A minibinder for an ArsR family transcriptional regulator

The target is an ArsR family transcriptional regulator from the PVC group.

Target sequence: MPDPDELARILRVLSVGTRVRIIQLLKGRALCVNALAARLDVTQGAVSQHLRILRDSGWVTAEKRGYFVHYRLNPDALAHCRALVEELLQVPDAPGCSPAGGVSKSVPEKNVAERSEPCAKKPKAARGRKN

Starting binder sequence: QSILDIVFERLMQVEAPPPKSPEEYKERLRKALGKIIDDLERYARRHGASENLKQIIKDLKGIKKEVDKQENPSFEEIEKKINEVYGILQRLRQ

Structure prediction before any mutation:
């Protein structure tokens, strides 16, 4: 059962596009402010402010590596956020979305949405485009 | 995928996974610079080279030469070079 205030605080961090882009860039690597600012084309001051928010919220950790501080994702924060969001979005179960279980439908019709596949297929942008 | 995206990704790969020694860090940077320079030279051949692009390639070659000659590197020295490269690549946006 996710604490709604905790989840909202965590998700509020993701409500700013620049912070999402920082998280994306930090997947699998640690980067300093200069690298993030250059890649995102924003000022180092702006990146530093976003990194402070990310650090204070537990999304990133800082490590001093030589002359510069490098930031990396906190894998515990990633797992925690994923678990909370998954819990929030979990539909109680399939019987809850089909009243046919307890309903006597007098018609042998076949309306059918047959074998419904998992309905969460995101509408994929056709990723098949190549140059 | 823009030339900018390609060359930034090559540089960011230098950090993944964290290097275990300054020598490994240096070698990764050296290789990334070689690939970045190659990408930019190919781009210039296909699209024409502005004066800005020519200067960027020249500056990157200069840094690669310095990295090639670096003996007994420290993490700090390589990190400083990496940050110089980020600054040079930023100029591609000009």

All structures and binding outcomes here are predicted by computation, and none has been measured.

Trial 1 makes the changes E15Y and E79M in the starting binder. E15, in helix 1, rests on target L31 and forms a salt bridge with target R65. E79, in helix 4, hydrogen-bonds to the target's Y67 backbone and touches its F68 and H70. The variant is far less likely to bind, by the model, so the starting design remains the parent, the best so far. No reliable pose emerges. Losing two polar interactions together may be the cause.

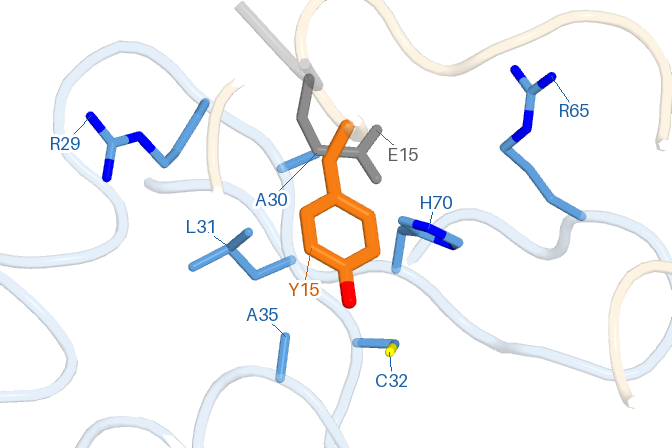
E15Y near target L31, R65 and H70, with the old side chain in gray, the new one in orange and target residues in blue. Each close-up shows one of several predicted models, with close polar atoms joined by dashes; the description keeps to bonds found in a majority of the models.

Trial 2 changes the same two glutamates, which face target L31 and R65 and the Y67 region, with E15H and E79D. This design is expected to be a stronger binder and becomes the parent. H15 keeps target L31 but gives up the salt bridge. D79 touches target G66 and hydrogen-bonds to target H70 and the backbones of both Y67 and F68. The shorter carboxylate plausibly fits this loop better, though its effect cannot be separated from that of H15.

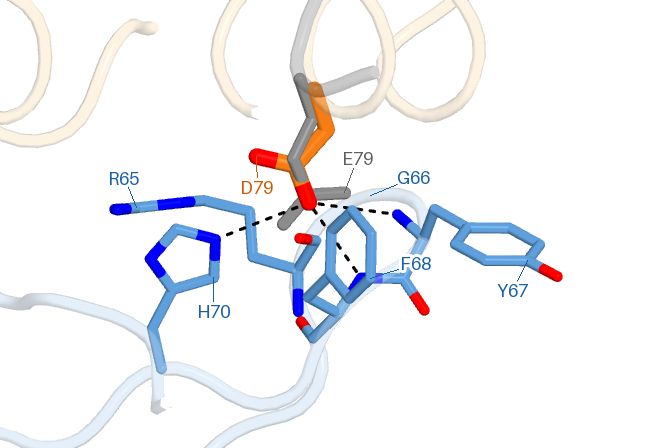
E79D beside target G66, Y67, F68 and H70.

Trial 3 combines E9M and N83D. In the parent, E9 of helix 1 forms a salt bridge with target R29, while N83 of helix 4 lies against target N34 and F68, hydrogen-bonding to the former. The pair is expected to reduce affinity sharply and is dropped. The model cannot place the variant with confidence. Methionine cannot pair with arginine's charge, which may matter, but the new acid at 83 could also contribute.

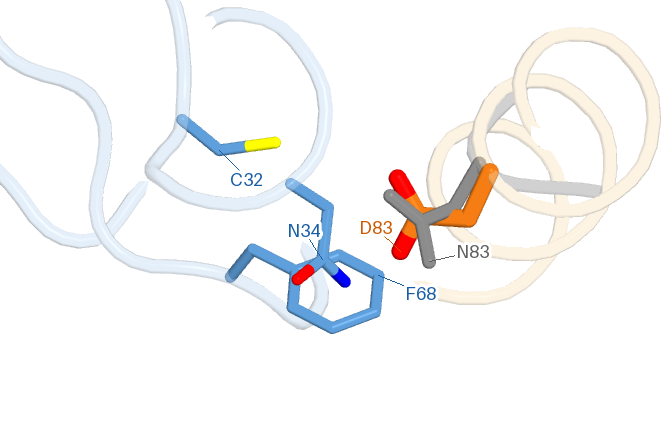
N83D laid onto the parent's pose, with target C32, N34 and F68.

Trial 4 introduces Y25I in helix 2 and F75D in helix 4. Both aromatics sit at the edge of the interface, Y25 grazing target H70 and F75 grazing target G66. The result is superior by the score, and both changes pass into the new parent. I25 has no consistent target contact, and D75 only brushes target G66 and Y67. These contacts do not explain the gain.

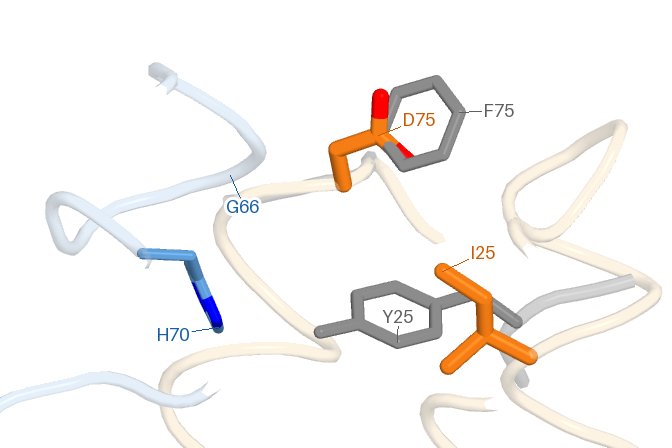
F75D and Y25I with target G66 and H70.

Trial 5 places leucine at two sites, H15L and Q90L. H15 leans on target L31, and Q90, in helix 4, on target A38. By the model, binding becomes much less likely, and the parent stays. There is no trustworthy pose to inspect. Although both target partners are nonpolar, these binder positions may be exposed enough that one or both suit a polar side chain.

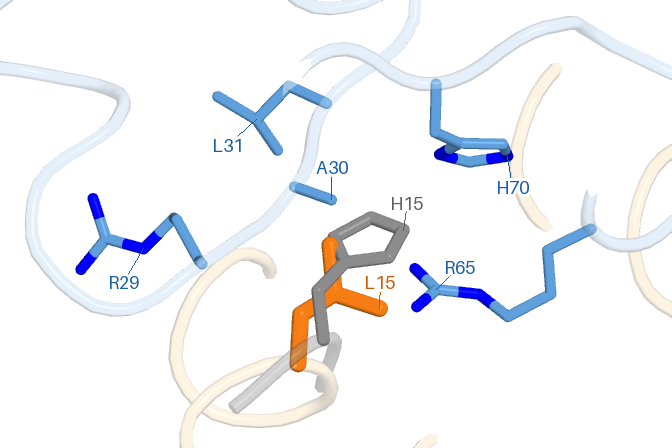
H15L superposed on the parent's pose, near target L31, R65 and H70.

Trial 6 pairs Q13E with N83D. Q13, in helix 1, scarcely reaches target R29, and N83 in the current parent rests on target F68. The variant is expected to be a weaker binder and is set aside. Yet E13 gains a salt bridge with target R29, and D83 touches and hydrogen-bonds to target N34 while keeping F68. Binder D79 loses its contact with target G66. A disturbed fit at that loop, or the cost of stripping water from the new charges, may outweigh the added bonds.

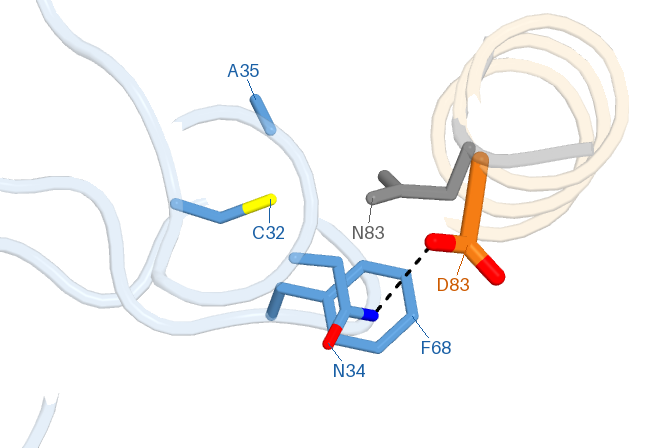
N83D among target C32, N34, A35 and F68.

Trial 7 makes N83I and Y86I in helix 4, where N83 meets target F68 and Y86 covers target A35 and A38. The design is far inferior by the score and is not kept. Its placement on the target is uncertain. Isoleucine may be too short to cover the two alanines as the ring does, and two beta-branched residues a turn apart may fit this helix poorly.

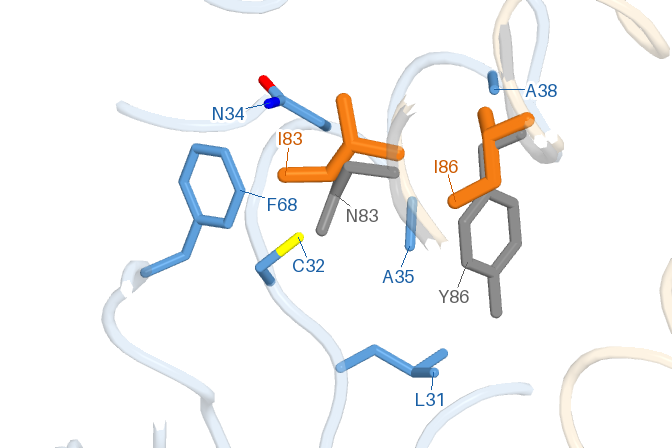
Y86I and N83I laid onto the parent's pose, with target N34, A35, A38 and F68.

Trial 8 tests A16L and K80R. A16, in the loop after helix 1, touches target R29, and K80, in helix 4, lies along target Y67. A large drop in affinity is expected, so the parent is unchanged. The model settles on no dependable complex. Both replacements are bulkier, which makes crowding a possible cause, but neither is tested alone.

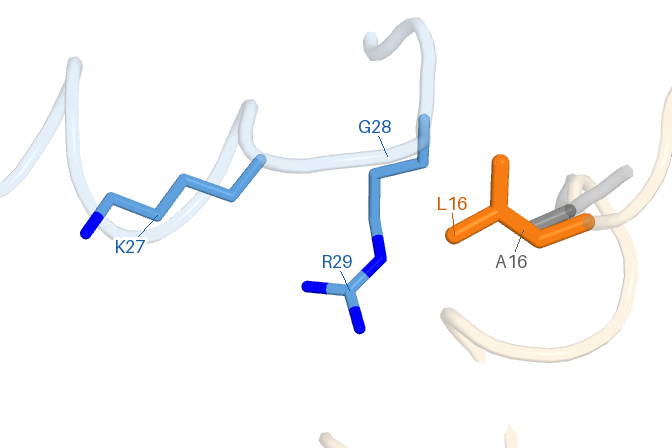
A16L overlaid on the parent's pose, beside target K27, G28 and R29.

Trial 9 brings in two tyrosines, A16Y and R93Y. A16 contacts target R29. R93, at the end of helix 4, hydrogen-bonds to the backbones of target A38 and R39 and touches target D41, while lying near the like charge of R39. The variant is expected to be a much weaker binder and is discarded. Its pose is unresolved. Arginine probably suits the free carbonyls at the end of this target helix better than tyrosine does, and a ring at 16 may not fit.

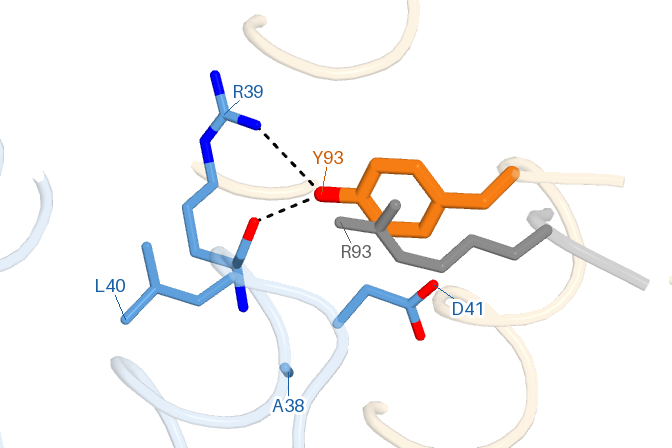
R93Y with target A38, R39, L40 and D41.

Trial 10 alters helix 1 with L4M and F8L. L4 has only a glancing contact with target R39, whereas F8 sits against target A38 and R39. The design is inferior by the score, and the parent stands. M4 skims target A38, and L8 keeps both partners of F8. Elsewhere, binder Y86 loses target A38, and binder R93 trades its bond to the target R39 backbone for a salt bridge with target D41. A smaller side chain at 8 may let this end of the interface shift.

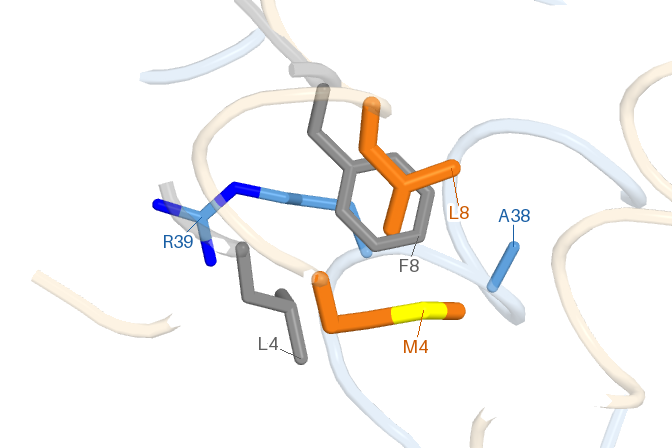
F8L and L4M next to target A38 and R39.

Trial 11 combines F8L with Q90M. F8 and Q90 both touch target A38, from different helices, and F8 also meets target R39. The model makes this variant far less likely to bind, and it is dropped. It yields no convincing bound arrangement. Both designs containing F8L fall behind, which suggests that the aromatic ring is useful, although each carries a second change.

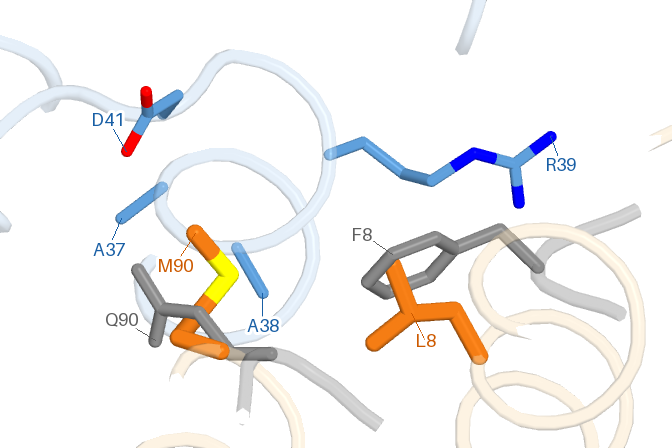
Q90M and F8L with target A37, A38, R39 and D41.

Trial 12 makes D5H and E9N, replacing the helix 1 acids that form salt bridges with target R39 and R29, respectively. Together the changes are expected to reduce affinity greatly, and neither is kept. New contacts cannot be assigned reliably. The likely reason is that histidine and asparagine, though able to hydrogen-bond, offer no negative charge to the two arginines.

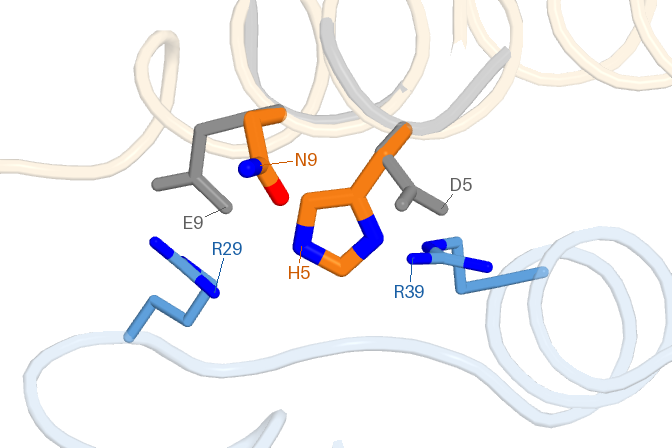
E9N and D5H laid onto the parent's pose, with target R29 and R39.

Trial 13 applies D75N and D79W. D75 lightly touches target G66 and Y67. D79 lies against target G66 and F68 and hydrogen-bonds to target H70 and the Y67 and F68 backbones. A weaker binder is expected, so the parent is retained. W79 rests on target F68 and H70 without those hydrogen bonds, and N75 stays peripheral. Binder H15 gains hydrogen bonds to target R65 and H70, and binder P18 reaches that same arginine, but binder E76, K80 and N83 lose target G66, Y67 and F68, respectively. The large indole probably eases helix 4 away from the loop.

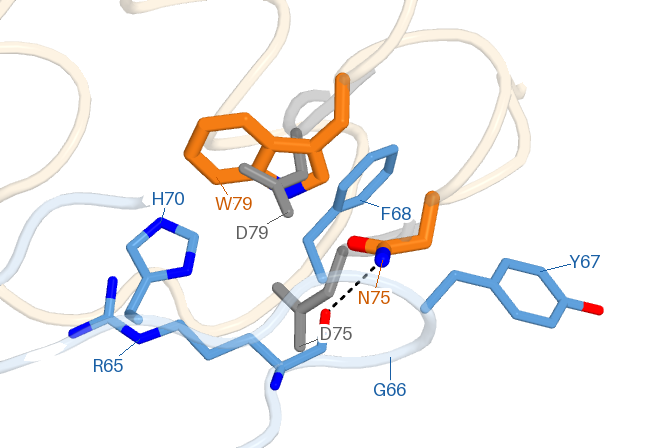
D79W and D75N beside target R65, G66, Y67, F68 and H70.

Trial 14 joins D5L to K80R. D5 pairs with the charge of target R39, and K80 contacts target Y67. By the score the variant is far inferior, and it goes no further. The prediction gives no firm pose. Loss of the salt bridge is a reasonable explanation, consistent with trial 12, but K80R also appears in trial 8 and could share the blame.

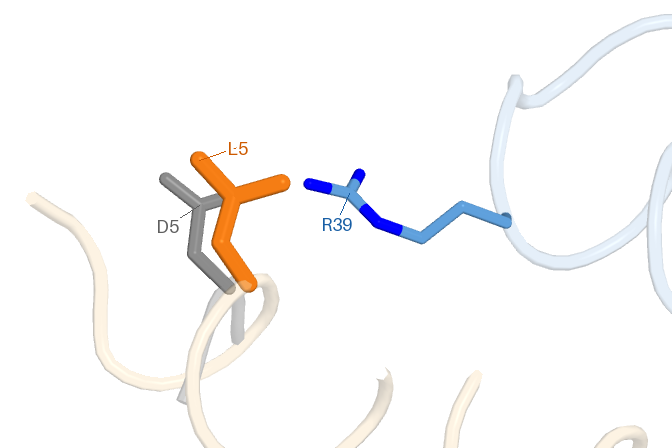
D5L superposed on the parent's pose, next to target R39.

Trial 15 makes Y86L and R93K. Y86 spans target A35 and A38, and R93 bonds to the target backbone at A38 and R39. Binding is far less likely, by the model, and the parent carries on. The variant cannot be positioned reliably. Lysine keeps the charge but lacks arginine's spread of hydrogen-bond donors, and leucine lacks tyrosine's broad face, so either loss could be responsible.

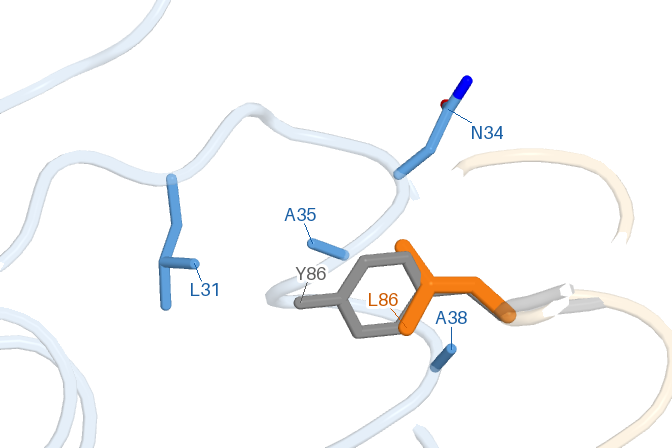
Y86L overlaid on the parent's pose, with target L31, N34, A35 and A38.

Trial 16 tests D79H and R93D. Both old residues hydrogen-bond to the target backbone, D79 at Y67 and F68 and R93 at A38 and R39. The design is expected to be a far weaker binder and is not adopted. No credible complex is predicted. Histidine probably cannot reproduce the carboxylate's bonds to the loop, while aspartate at 93 cannot donate to backbone carbonyls and may repel target D41.

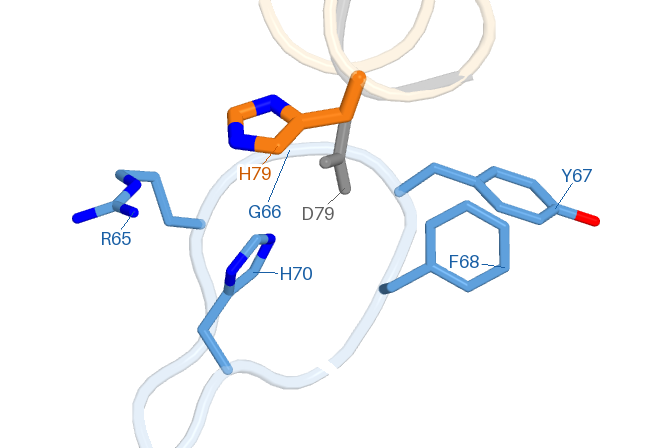
D79H laid onto the parent's pose, with target G66, Y67, F68 and H70.

The best design overall comes from trial 4 and carries E15H, Y25I, F75D and E79D. It is far superior to the start by the score, and its interface is predicted with confidence.

Final binder sequence: QSILDIVFERLMQVHAPPPKSPEEIKERLRKALGKIIDDLERYARRHGASENLKQIIKDLKGIKKEVDKQENPSDEEIDKKINEVYGILQRLRQ

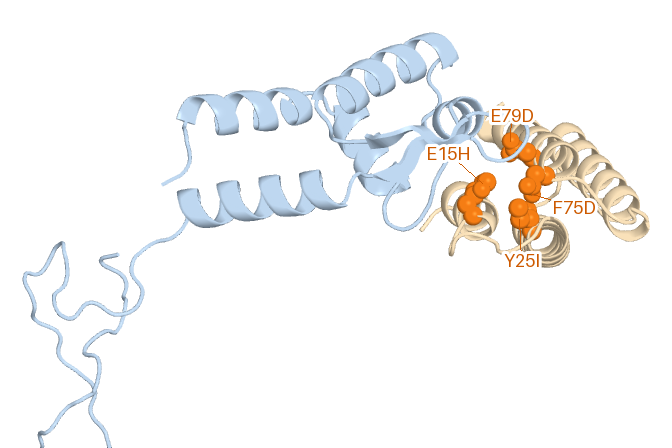
The final complex, with the target in pale blue, the binder in pale orange and the side chains that differ from the start as orange spheres.

The predictions favor a binder that meets this target with helices 1 and 4, though all changes come in pairs, so preferences at single positions are inferences. On helix 1 they favor acids at 5 and 9, facing target R39 and R29, and an aromatic ring at 8 against target A38 and R39. Binder M12, never varied, supplies nonpolar contact with target L25, R29, L31 and R39. Histidine serves at 15, beside target L31, and a small residue appears to suit 16.

On helix 4 they favor aspartate at 79, hydrogen-bonding to target H70 and the Y67 and F68 backbones, with binder E76, K80 and a neutral N83 resting on the same loop. Further along, they favor tyrosine at 86 over target A35 and A38, glutamine at 90, and arginine at 93 for the target backbone at A38 and R39. The models argue against removing the helix 1 acids, swapping the rings at 8 and 86 for aliphatic side chains, adding bulk at 16, 79 or 80, and giving up the backbone hydrogen bonds at either end of the interface.